Student: The site on this THUMP domain of Escherichia coli tRNA sulfurtransferase combines an exposed strand edge, nonpolar side chains and scattered charges. How does a binder replace the water around all three?

The target sequence is LAIRDALTRIPGIHHILEVEDVPFTDMHDIFEKALVQYRDQLEGKTFCVRVKRRGKHDFSSIDVERYVGGGLNQHIESARVKLTNPDVTVHLEVEDDRLLLIKGR

The starting minibinder is GIILIRIELEKQKGQKEPTRIRADIDTDNKVFPVDVTRGDEDDPRTKRIKRDIERLVSDWLNQ

Predicted complex (target, then binder):
Amino acid sequence: LAIRDALTRIPGIHHILEVEDVPFTDMHDIFEKALVQYRDQLEGKTFCVRVKRRGKHDFSSIDVERYVGGGLNQHIESARVKLTNPDVTVHLEVEDDRLLLIKGR
Amino acid sequence: GIILIRIELEKQKGQKEPTRIRADIDTDNKVFPVDVTRGDEDDPRTKRIKRDIERLVSDWLNQ
Repeated sequence: LAIRDALTRIPGIHHILEVEDVPFTDMHDIFEKALVQYRDQLEGKTFCVRVKRRGKHDFSSIDVERYVGGGLNQHIESARVKLTNPDVTVHLEVEDDRLLLIKGR
Repeated sequence: GIILIRIELEKQKGQKEPTRIRADIDTDNKVFPVDVTRGDEDDPRTKRIKRDIERLVSDWLNQ
């Protein structure tokens, strides 16, 4: 992304991420959206899920990590959960009723 | 289309969390709201950086 490279040259900027901002209804919906985003990237890889959460919810960050991690592990046969030094870290941010999916650099 | 970008500023002495700015760039309509999503939007450094982002995005969209 040419615009992203140009923006990073502005003094005072640390880093820039392209994101996708989508609504969600519950942890299962978060899992389904994560599955669509990460299925191809996780094939044959080890992974873990890391969640940052802001706002008022009926679940914790760890609840989402376990739910999504378990679901991805169950639905992507060639992927395996690894909590230390995984091939891929799935980063999710949950803010109120919105899910932020971090697209790669 | 829409390009959604999260921008984190360099953490300054005394800050617990880096300032965050979000840009929603609509390339079709040439509209690009830029908002401070974490931190003090009235901070002079933050205001300068926000202005620089707006200028750069505006120039990029009008080329």

Tutor: It pairs its first strand with that edge and lays a helix alongside. All the structures and outcomes we discuss are computed predictions about the interface, not measurements. Each variant edits the parent, the best binder so far.

Student: Binder E8 makes backbone hydrogen bonds with target H14 and H15, L9 touches target I13, and R38 sits near the like-charged target R54. Does E8M+L9W+R38W weaken or strengthen binding?

Tutor: It is predicted to weaken it, so the parent stays. The variant has no reliable placement, and no single edit can be blamed.

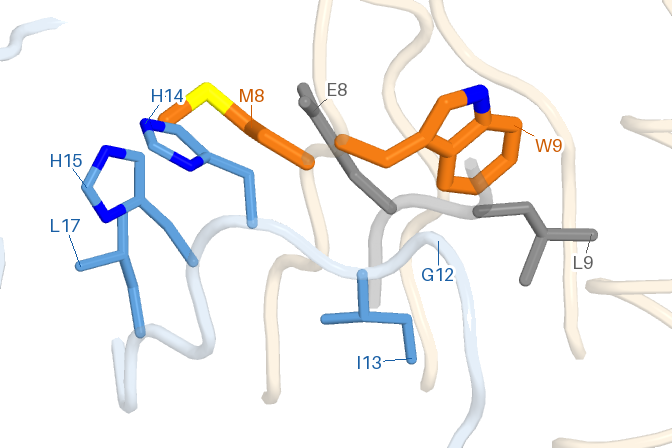
E8M and L9W near target I13, H14 and H15, with old side chains gray, new ones orange and target residues blue. Throughout, dashed lines are the polar contacts of just the one model drawn; only those that persist from model to model count as bonds in the text.

Student: On the binder's helix, I53 rests against target L7 and I13. Would I53M bind less well than the parent?

Tutor: Yes, far less well in the prediction, with no settled binding position. Flexible methionine may fit this nonpolar patch worse than compact, branched isoleucine.

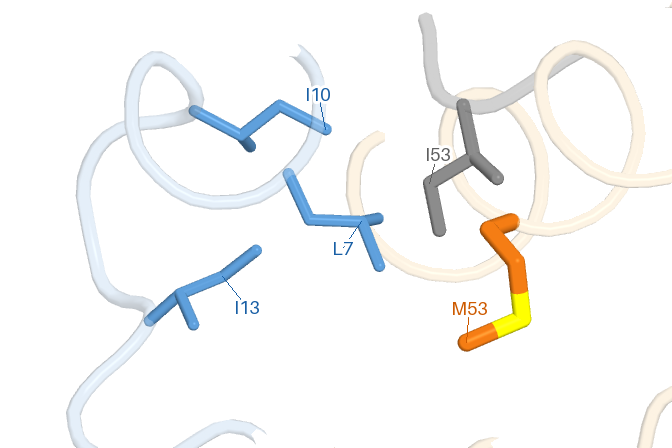
I53M beside target L7, I10 and I13.

Student: Along that helix, D52 touches target I10, L56 meets target A6, L7 and I10, and W60 covers target I3. Is D52T+L56F+W60L likely to reinforce the interaction?

Tutor: No, it is expected to undermine it severely, and the docking becomes uncertain. Reshaping these side chains together may spoil the helix's fit.

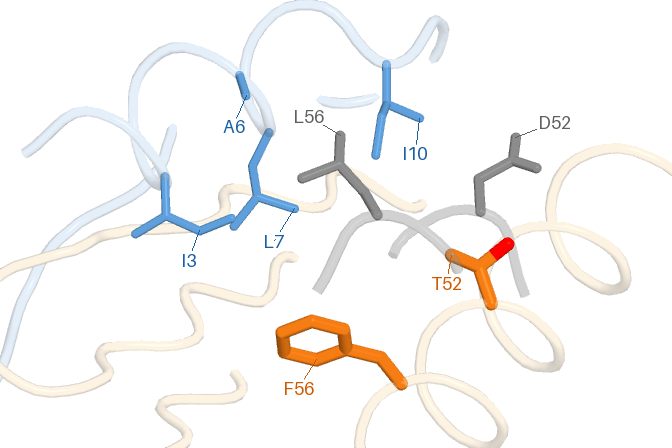
L56F and D52T, overlaid on the parent's pose, near target I3, A6, L7 and I10.

Student: Binder E8 also lies against target H15. Could E8S weaken the interaction?

Tutor: Yes, a large loss is predicted, with no dependable pose. Serine has the same backbone groups, so the longer side chain probably contributes something.

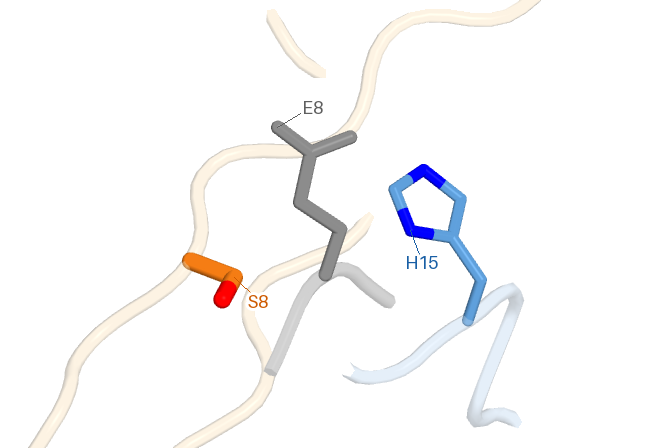
E8S, overlaid on the parent's pose, beside target H15.

Student: Binder D59, on the helix, has no lasting target contact. Does D59E weaken or strengthen binding?

Tutor: Neither; predicted binding is steady, and the parent stays. Glutamate keeps the charge and likewise finds no regular partner.

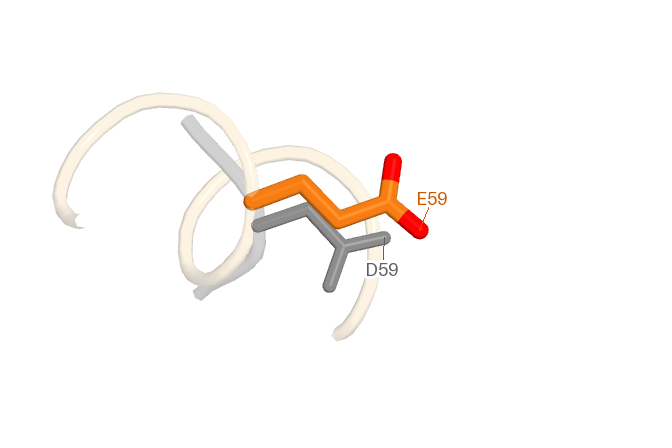
D59E, with no target residue close enough to draw.

Student: Binder L4, on the first strand, pairs with target V19's backbone and touches target V19 and D21. Would L4Y bind less well?

Tutor: Yes, modelled binding is far poorer, and no clear arrangement emerges. The aromatic ring may be too bulky here.

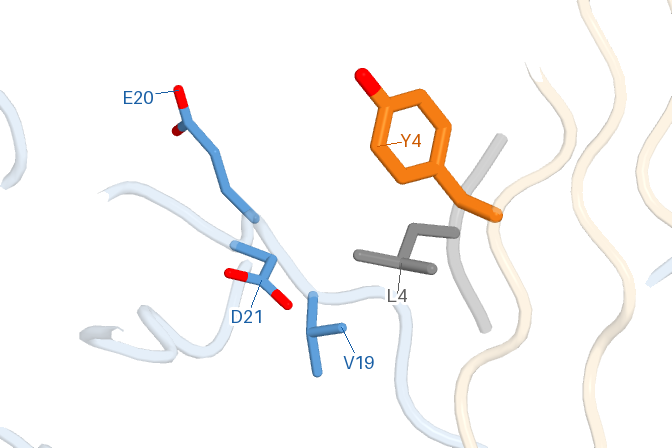
L4Y, overlaid on the parent's pose, near target V19, E20 and D21.

Student: Is E8V, where the binder pairs with target H14 and H15, likely to reinforce the interaction?

Tutor: No, it is predicted to undermine it greatly, leaving the placement unresolved. Valine generally suits strands but, like serine, may lack the reach or charge to engage target H15.

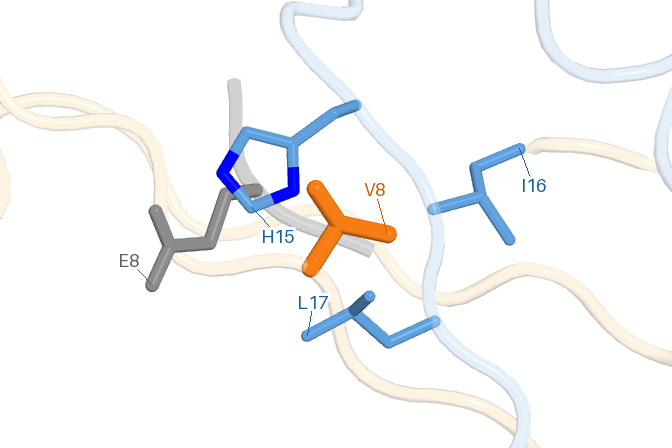
E8V, overlaid on the parent's pose, near target H15, I16 and L17.

Student: Could L9D, replacing the binder's leucine against target I13, weaken the interaction?

Tutor: Yes, weaker binding is expected. The new contacts are uncertain, but a carboxylate is probably a poor neighbour for isoleucine.

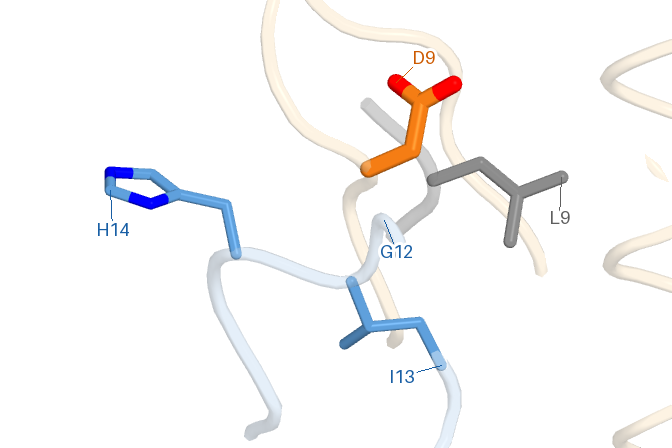
L9D beside target G12, I13 and H14.

Student: Binder L4 pairs with target V19, loop residue E10 bonds to target G12's backbone, and second-strand R20 forms a salt bridge with target E93. Does L4N+E10R+R20H weaken or strengthen binding?

Tutor: It sharply weakens predicted binding, and no trustworthy pose remains. The charge reversal or a lost salt bridge could contribute, but the effects cannot be separated.

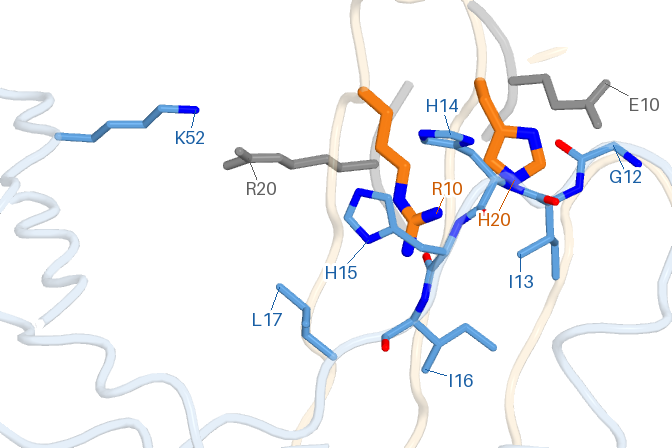
E10R and R20H, overlaid on the parent's pose, near target G12, H14, L17 and K52.

Student: Binder I5, on the first strand, touches target I16. Would I5L bind less well?

Tutor: No, it is predicted to bind better and becomes the parent. Leucine keeps target I16 and also reaches target E18, perhaps because it branches farther from the backbone.

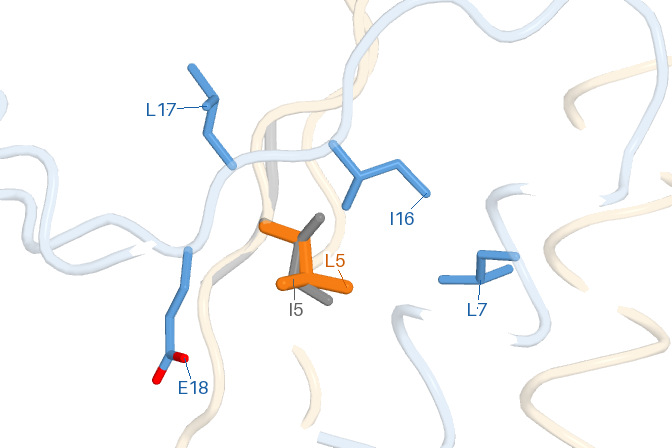
I5L near target L7, I16, L17 and E18.

Student: Is L4T, at the binder position touching target V19 and D21, likely to reinforce the interaction?

Tutor: No, the prediction leaves it about as is, so the parent keeps leucine. Threonine loses target D21 but retains the backbone bond and packing with target V19, which may be enough.

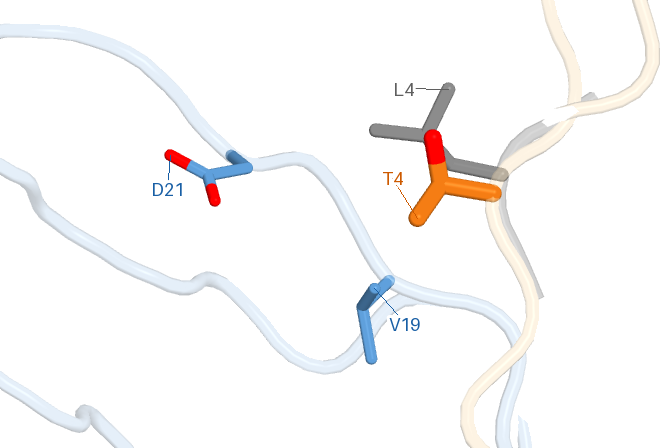
L4T beside target V19 and D21.

Student: Could L9K, at the binder's contact with target I13, weaken the interaction?

Tutor: Yes, computed binding falls steeply. Lysine only grazes target G12, I13 and H14. Together with aspartate, it suggests that neither charge suits this spot.

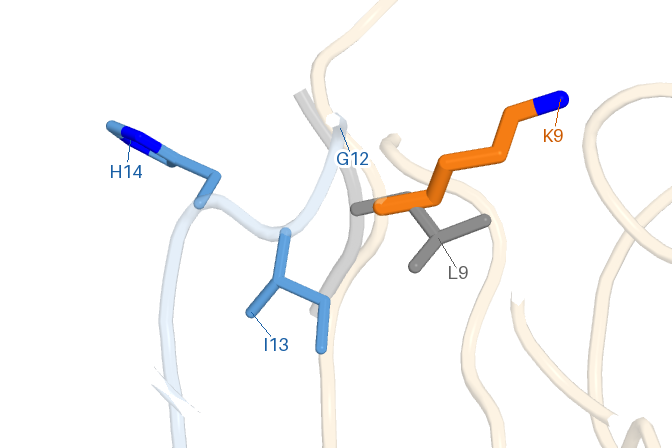
L9K beside target G12, I13 and H14.

Student: Binder D52 leans on target I10. Does D52P weaken or strengthen binding?

Tutor: It is predicted to weaken it greatly. Proline still touches target I10, but binder I49 loses target G12. Lacking a backbone amide hydrogen, proline probably distorts the helix.

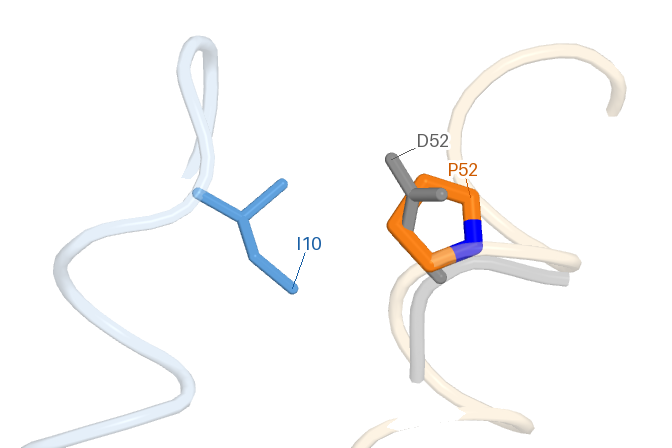
D52P beside target I10.

Student: Would L9V, shortening the binder side chain against target I13, bind less well?

Tutor: No, about as well by prediction, and the parent is unchanged. Valine merely brushes target G12, I13 and H14, while binder R48 gains a hydrogen bond to target P11's backbone. Lysine's contact is equally faint, so being small and nonpolar may be what matters.

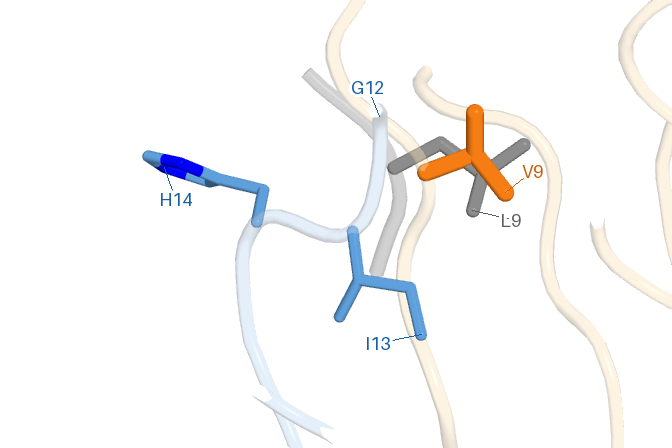
L9V beside target G12, I13 and H14.

Student: Binder R6, on the first strand, pairs with target L17's backbone and forms a salt bridge with target E93. Is R6I likely to reinforce the interaction?

Tutor: Yes, it is expected to, and R6I joins I5L in the parent. The salt bridge goes, the backbone bond stays, and isoleucine settles against target V19. Covering nonpolar surface with a strand-favoring residue may outweigh the ion pair.

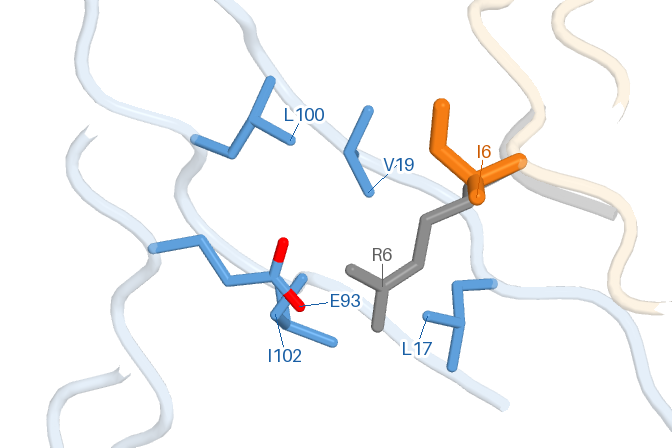
R6I near target L17, V19, E93 and L100.

Student: Binder R38, on the third strand, now lies near the positive target K52 and R54. Could R38I weaken the interaction?

Tutor: Unlikely; predicted binding stays similar, so arginine remains. Isoleucine finds no consistent partner, binder R20 now sits near target R54, and binder R22 loses its packing against target D21. Those shifts may offset any relief from repulsion.

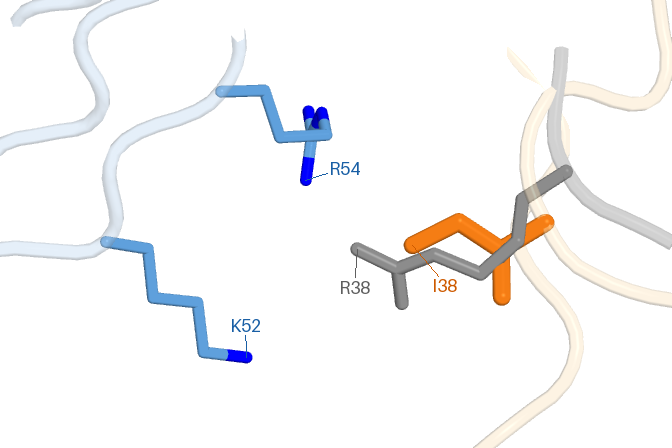
R38I near target K52 and R54.

Student: Binder L4 pairs with and touches target V19, second-strand R22 forms a salt bridge with target D21, and third-strand D35 has no stable contact. Does L4T+R22Q+D35R weaken or strengthen binding?

Tutor: It greatly strengthens predicted binding and becomes the parent. Binder T4 keeps both contacts with target V19, Q22 hydrogen-bonds to target D21, and R35 just skims that aspartate. Binder I6 gains target L100, while binder R38 leaves target K52, lies against target R54 and bridges to target E93. Better-arranged charges may explain the gain. L4T alone is neutral in an earlier parent, and no single edit can take the credit.

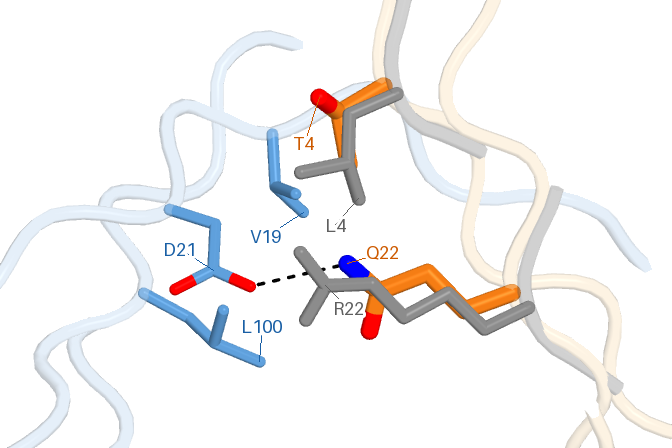
L4T and R22Q near target V19, D21 and L100.

Student: Which design comes out best overall?

Tutor: The one carrying L4T+I5L+R6I+R22Q+D35R. It is predicted to bind far better than the start, with a confidently modelled interface.

Its sequence is GIITLIIELEKQKGQKEPTRIQADIDTDNKVFPVRVTRGDEDDPRTKRIKRDIERLVSDWLNQ

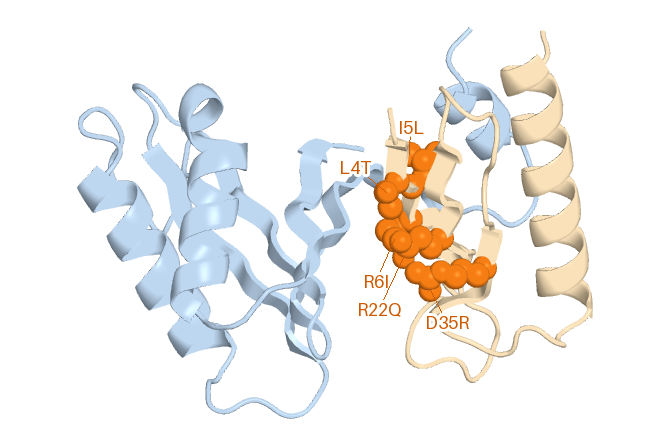
The whole final complex, with the target pale blue, the binder pale orange and side chains that differ from the start as orange spheres.

Student: So what does this target want from a binder?

Tutor: The predictions favor backbone pairing from binder positions 4, 6, 8 and 10 to target V19, L17, H15, H14 and G12. On that binder strand, they favor threonine or leucine at 4, leucine at 5, isoleucine at 6 and leucine or valine at 9, with I7 covering target I13 and I16. Glutamate is preferred at 8, where it hydrogen-bonds to target H15 in the final design.

They also favor keeping the binder's helix face, I49, D52, I53, L56 and W60, against the nonpolar patch around target I3, L7, I10 and I13. Polar partners serve the acidic residues: binder Q22 meets target D21, binder R20 and R38 meet target E93, and R38 also reaches target E95.

They argue against tyrosine at binder position 4, serine or valine at 8, either charge at 9, proline at 52 and methionine at 53.